Scientist: The binder covers a patch of strands, loops and a short helical stretch on the target, a gammaproteobacterial NADH:ubiquinone oxidoreductase intermediate-associated protein 30 domain-containing protein.

The target sequence is MVNVATVFTSLIINQLALGLVSAPHFSNNVSPNMTKINISNDNWRITNDDVMGGLSQGNVQSRTSAIIFSGNLSTKNNGGFSSVFMPLNDLPQSLSTIAITVTGDGNSYQLRFRRYYQGNLISYKLPFQSIANQTTNHQFELTQAQATFRGRTITNAPPLTSESIVSIGLLIRSEKATEYSITLHNISLGE

The starting minibinder is DDDDDEVTADEFQEFLENLFFENPGDPGMSNRERLREILKNPENAREFRRMAERYGDRRRFRF

Predicted starting complex, target first:
Amino acid sequence: MVNVATVFTSLIINQLALGLVSAPHFSNNVSPNMTKINISNDNWRITNDDVMGGLSQGNVQSRTSAIIFSGNLSTKNNGGFSSVFMPLNDLPQSLSTIAITVTGDGNSYQLRFRRYYQGNLISYKLPFQSIANQTTNHQFELTQAQATFRGRTITNAPPLTSESIVSIGLLIRSEKATEYSITLHNISLGE
Amino acid sequence: DDDDDEVTADEFQEFLENLFFENPGDPGMSNRERLREILKNPENAREFRRMAERYGDRRRFRF
């Protein structure tokens, strides 16, 4: 019998204990205050600038636990944008924060929302910066989202509330030709 | 060249995204097909043209 087996067993036990305790602190105890949005369905829709004569080519691909929003932006013909949205309904009341987990490419993106108010559709945006080849978490207060209506920024919009959200999405815009890819792993609402 | 009524690129993109949200069409329709159907309504066509002209005017002044 050699000492190598004893040392190997000790290292394995320490590695497993640290890995299990560190990572699965959430394996059996997910925070009861978080509502996870199911992003793995087929309800994501792309809008490219081709509807106004642009040449950008944005795409969405669904994965088991994520979506990939990717493509090429072209500024030709007054273009330079692509977005992807899905409809939402029946979100719980009284959740004031939103968190996303993304693996980015170094481009800036906007997290976008829509709600109805007094018969009108109001849009909201939260910009964020991604980091190339890194998974990052971004958390926001919903009330910090900048409201727009009929293409103009407004300051007297209702606060965005969790139960009011009827769609959520991502948008990228650039003033130069840009290749992009961002993976969205999670959207969660919290108190 | 100071036109407070001009539409920015972000505002025009938001307008288009909202237009498609309000007019989802059938599953499997392309955005081009959806826009064609949307613009058969004269009010939608007029609003789309108005927004597009306000965006084009800003771009024209920058060239």

What is that surface like?

Colleague: It mixes hydrophobic side chains, including V51, M52, F81 and L121, with arginines such as R114 and R173. The binder lays its first helix across it. Every structure and outcome here is computed, with nothing measured.

Scientist: What happens to binding if we go with D4T and E11Q?

Colleague: It's predicted to stay roughly unchanged, so the start remains the running best. Binder position 4, in the opening loop, makes no lasting contact either way. In helix 1, Q11 gives up the target's R152 but hydrogen-bonds to its G151 backbone, perhaps an even trade.

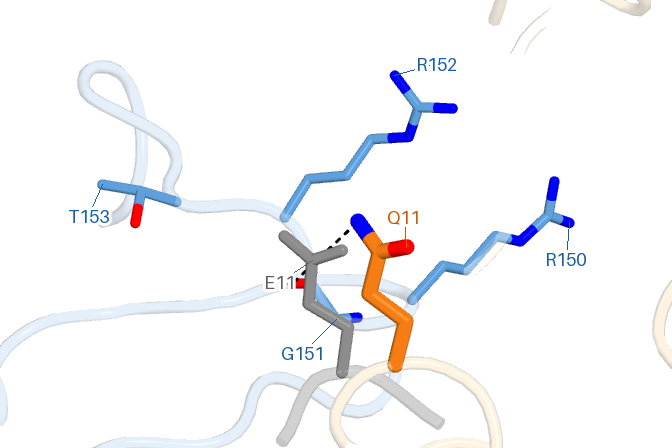
E11Q near target G151 and R152, with the old side chain gray, the new one orange and target residues blue. Only one of the repeated predictions is pictured each time, with dashes for its possible hydrogen bonds; a bond that most other predictions lack is treated as absent in the text.

Scientist: What's the binding outcome of A9F?

Colleague: A predicted improvement, making this the running best. In helix 1, alanine only grazes the target's R173. Phenylalanine reaches its M52, N78, G79, G80, F81 and R173. The ring probably fills vacant space, with the glycines letting it lie close to the backbone.

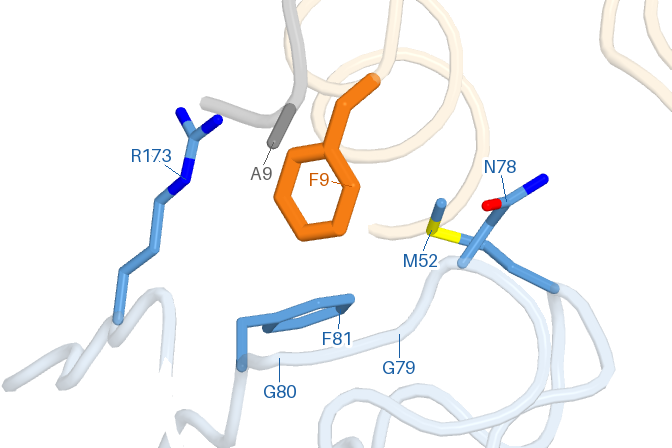
A9F among target M52, N78, G79, G80, F81 and R173.

Scientist: Is the E14Q, E17Q variant a poorer binder than the running best?

Colleague: Yes, far poorer in the prediction, with no reliable placement on the target. In helix 1, E14 hydrogen-bonds to the target's T148 and the backbone of R150 and G151, while E17 bonds to its S83 and forms a salt bridge with R114. Losing negative charge beside arginines may hurt, but neither change is isolated.

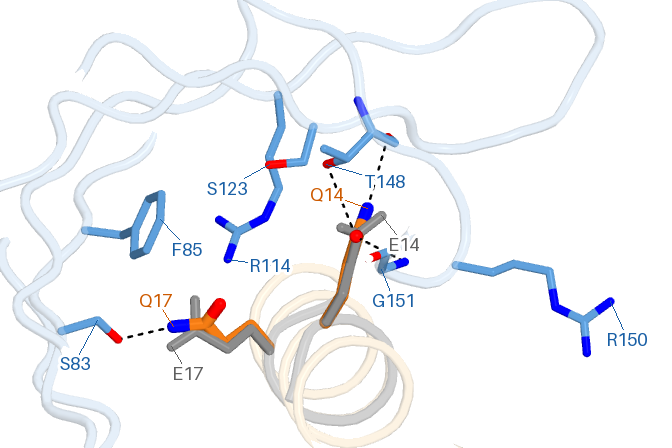
E14Q and E17Q with target S83, R114, T148, R150 and G151.

Scientist: If F12H, E14T and F61H were the only differences from the running best, would binding remain the same?

Colleague: No, it's expected to decrease sharply. H12 in helix 1 still touches the target's M52, but H61 in helix 3 lets go of it. T14 rests against target R150 without glutamate's hydrogen bonds. Those losses, or a more polar neighbor for methionine, could be responsible.

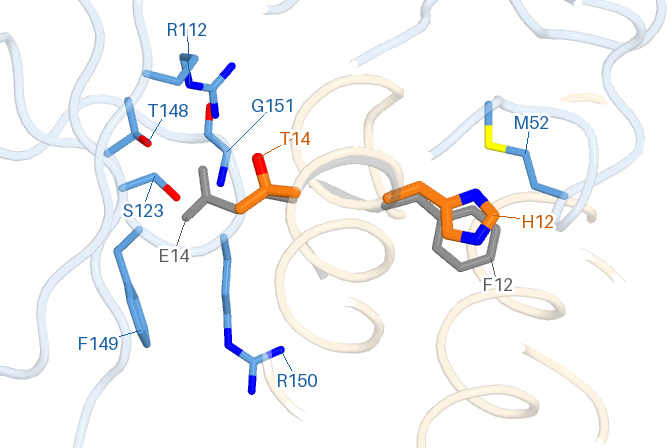
E14T and F12H with target M52, T148, R150 and G151.

Scientist: So if I introduce E14F and E22L, does binding go down?

Colleague: No, it holds steady in the prediction, and the running best stays. F14 replaces hydrogen bonds with packing against the target's F149 and R150, which may compensate. L22, ending helix 1, loses the bond to target Y116 but still leans on L121. So neither glutamate is indispensable.

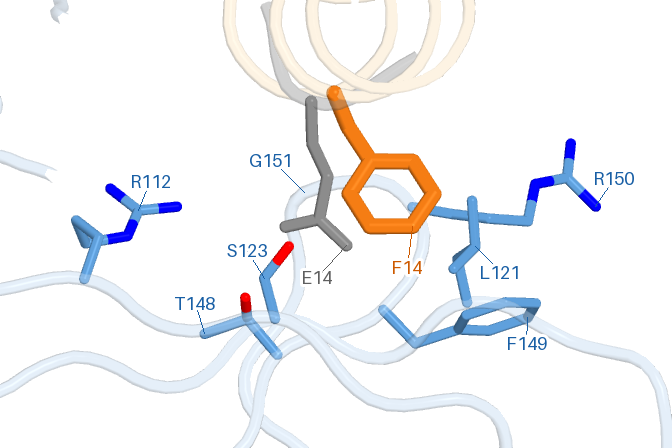
E14F beside target F149 and R150.

Scientist: Is combining E14D, E22D and R34H neutral as far as binding goes?

Colleague: No, it's predicted to be detrimental. D14 trades the target's T148 for S123 and a salt bridge with R112. The shorter D22 keeps target Y116 but misses L121, and H34 in helix 2 loses a faint touch on target R45 and I46. Keeping the acidic charges apparently isn't enough.

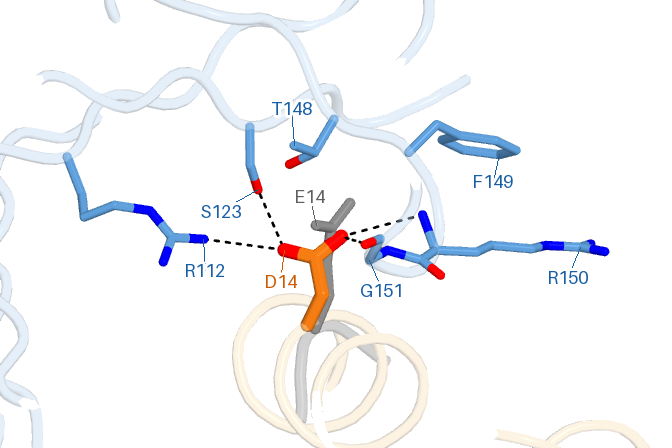
E14D with target R112, S123, T148, R150 and G151.

Scientist: What happens to binding if we go with E14H and D26N?

Colleague: Predicted binding gets much weaker, and no convincing complex forms. Histidine may reproduce neither glutamate's bonds nor phenylalanine's packing. The binder's loop residue D26 only brushes target R45, though neutralizing it could contribute too.

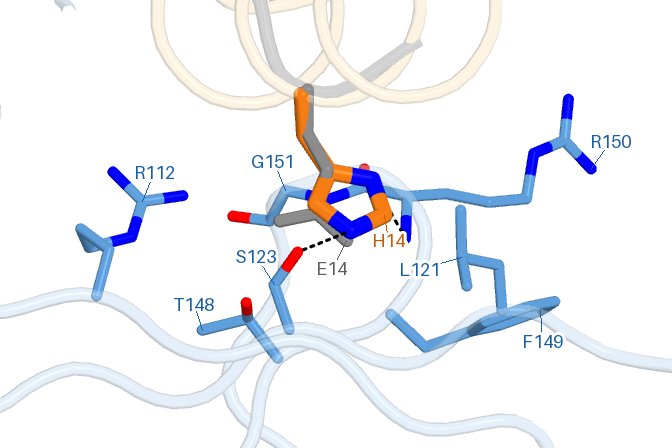
E14H near target T148, F149, R150 and G151.

Scientist: What's the binding outcome of R60K?

Colleague: No meaningful shift is predicted, so we keep arginine. In helix 3 it bonds to the target's N77 backbone and lies against N77 and N78. Lysine holds none of this, suggesting those contacts add little.

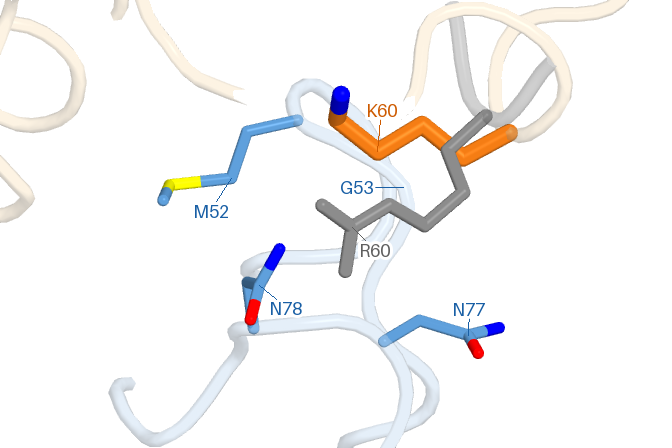
R60K near target N77 and N78.

Scientist: Is the Q13M, R60Y variant a poorer binder than the running best?

Colleague: No, it's modelled as equivalent and isn't kept. Q13 in helix 1 touches the target's F81, and methionine adds D49, V51 and M52. Y60 retains only packing on target N77. Meanwhile the binder's E17 loses its bonds to target R114, so gains and losses may cancel.

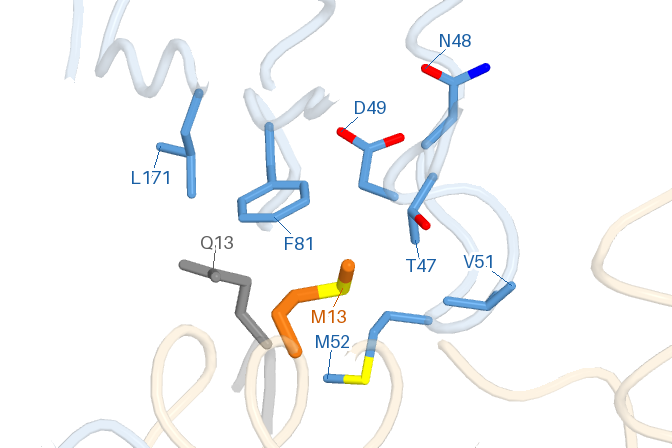
Q13M with target D49, V51, M52 and F81.

Scientist: If E17K and N23K were the only differences, would binding remain the same?

Colleague: No, the predicted decrease is large, leaving no dependable bound arrangement. The binder's loop residue N23 has no stable contact to lose. I suspect K17, which puts positive charge where glutamate pairs with the target's R114.

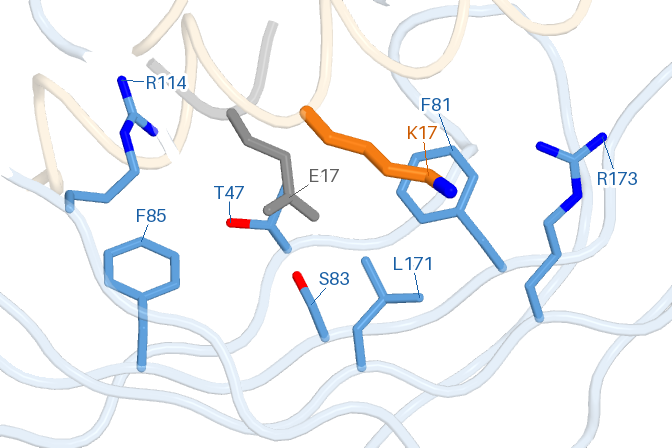
E17K near target S83, F85 and R114.

Scientist: So if I introduce Q13R, L16I and F63L, does binding go down?

Colleague: No, predicted binding goes up, giving a new running best. R13 keeps the target's F81 and adds L171, despite nearing positively charged R112. I16 in helix 1 covers target V51 and M52 as leucine does, and the binder's tail position 63 stays free. Arginine's long hydrocarbon stem may help, but the credit can't be divided.

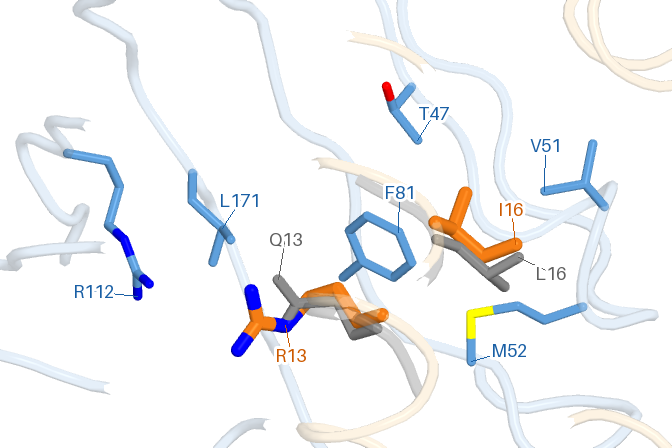
Q13R and L16I with target V51, M52, F81, R112 and L171.

Scientist: Is E17L with N31T a neutral change?

Colleague: No, it's computed to be severely detrimental, with the binder's position left uncertain. Leucine can't supply E17's side-chain bond to the target's S83. N31 in helix 2 bonds to the backbone of target I46 and N48, which threonine may be too short to reach. Either loss could matter.

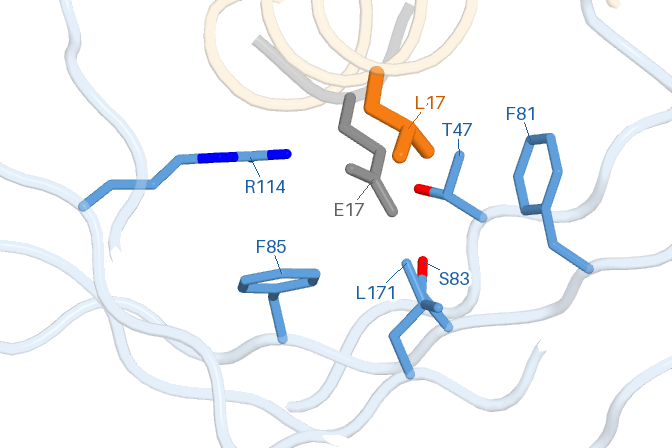
E17L near target T47, S83 and R114.

Scientist: What happens to binding if we go with N18A?

Colleague: It gets much weaker in the prediction. N18, in helix 1, hydrogen-bonds to the target's R114 and rests on L121, whereas alanine hardly reaches L121. The binder's E17 and F21 also lose contacts with R114, so asparagine may hold that arginine in place for its neighbors.

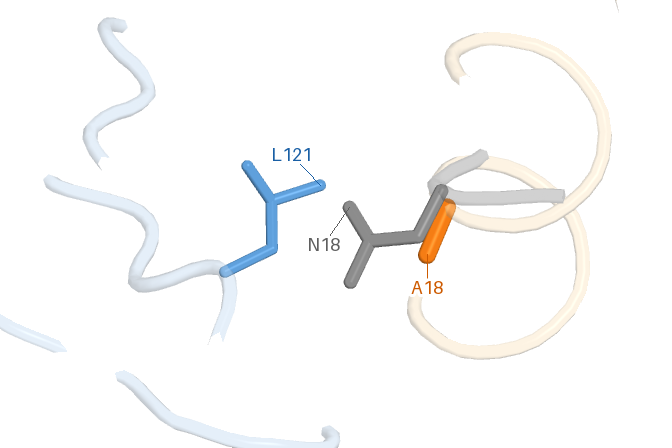
N18A beside target L121, with the old binder laid onto the new pose.

Scientist: What's the binding outcome of F20M and E22D?

Colleague: A predicted reduction. The F20 ring in helix 1 covers the target's T47 and V51, while methionine just skims V51. D22 again keeps target Y116 but loses L121. Thinner packing at either spot could explain it.

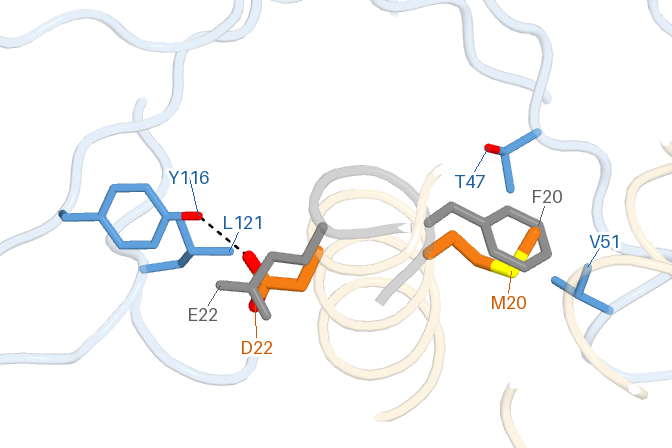
E22D and F20M with target T47, V51, Y116 and L121.

Scientist: Is the F12M, F21I variant a poorer binder than the running best?

Colleague: No, it's predicted to be better and becomes the running best. M12 keeps the target's M52. I21 in helix 1 gives up target P87, Y116, L121 and V166, retains R114 and S167, and gains F85. The binder's E17 now touches F85 too and forms a salt bridge with R114. The smaller side chain may allow a closer fit, though neither change appears alone.

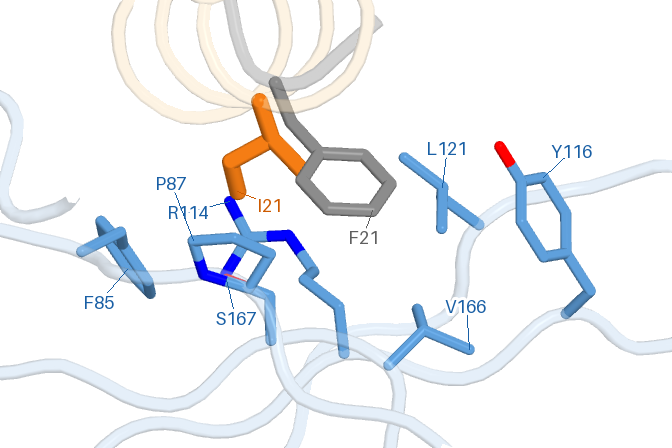
F21I with target F85, R114, Y116 and S167.

Scientist: If S30T were the only difference, would binding remain the same?

Colleague: Yes, it's expected to, so serine stays. Neither residue engages the target from this binder loop.

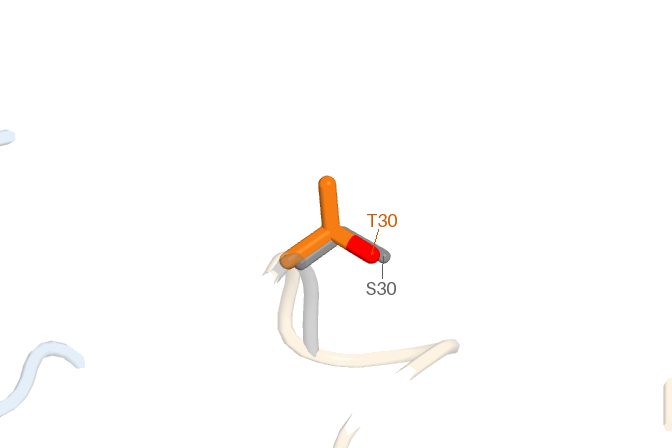
S30T, with no target residue close enough to be drawn.

Scientist: Which design is best overall?

Colleague: The one carrying A9F, F12M, Q13R, L16I, F21I and F63L, predicted to bind far better than the start, with a confidently modelled interface.

Its sequence is DDDDDEVTFDEMREFIENLFIENPGDPGMSNRERLREILKNPENAREFRRMAERYGDRRRFRL

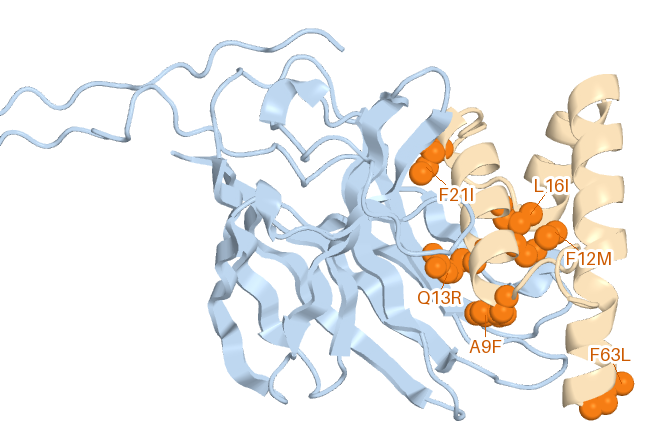
The whole final complex, with the target pale blue, the binder pale orange and side chains that differ from the start as orange spheres.

Scientist: So what does this target want from a binder?

Colleague: The predictions favor a first helix combining hydrophobic packing with well-placed polar groups. Binder F9 lies against the target's glycine loop and F81, while M12, I16 and F20 cover its T47, V51 and M52. Binder R13 reaches target L171, and I21 meets F85. The binder's E17 and N18 engage target R114, with N31 bonding to nearby backbone.

The clearest single-change evidence supports an aromatic ring at binder position 9 and asparagine over alanine at 18. Grouped changes suggest keeping E17 and F20, using glutamate or phenylalanine at 14, and giving 22 a side chain that reaches target L121. The predictions discourage neutralizing or reversing the charge at 17 and shortening 14 or 22, while the changes tried at 4, 30 and 60 offer little.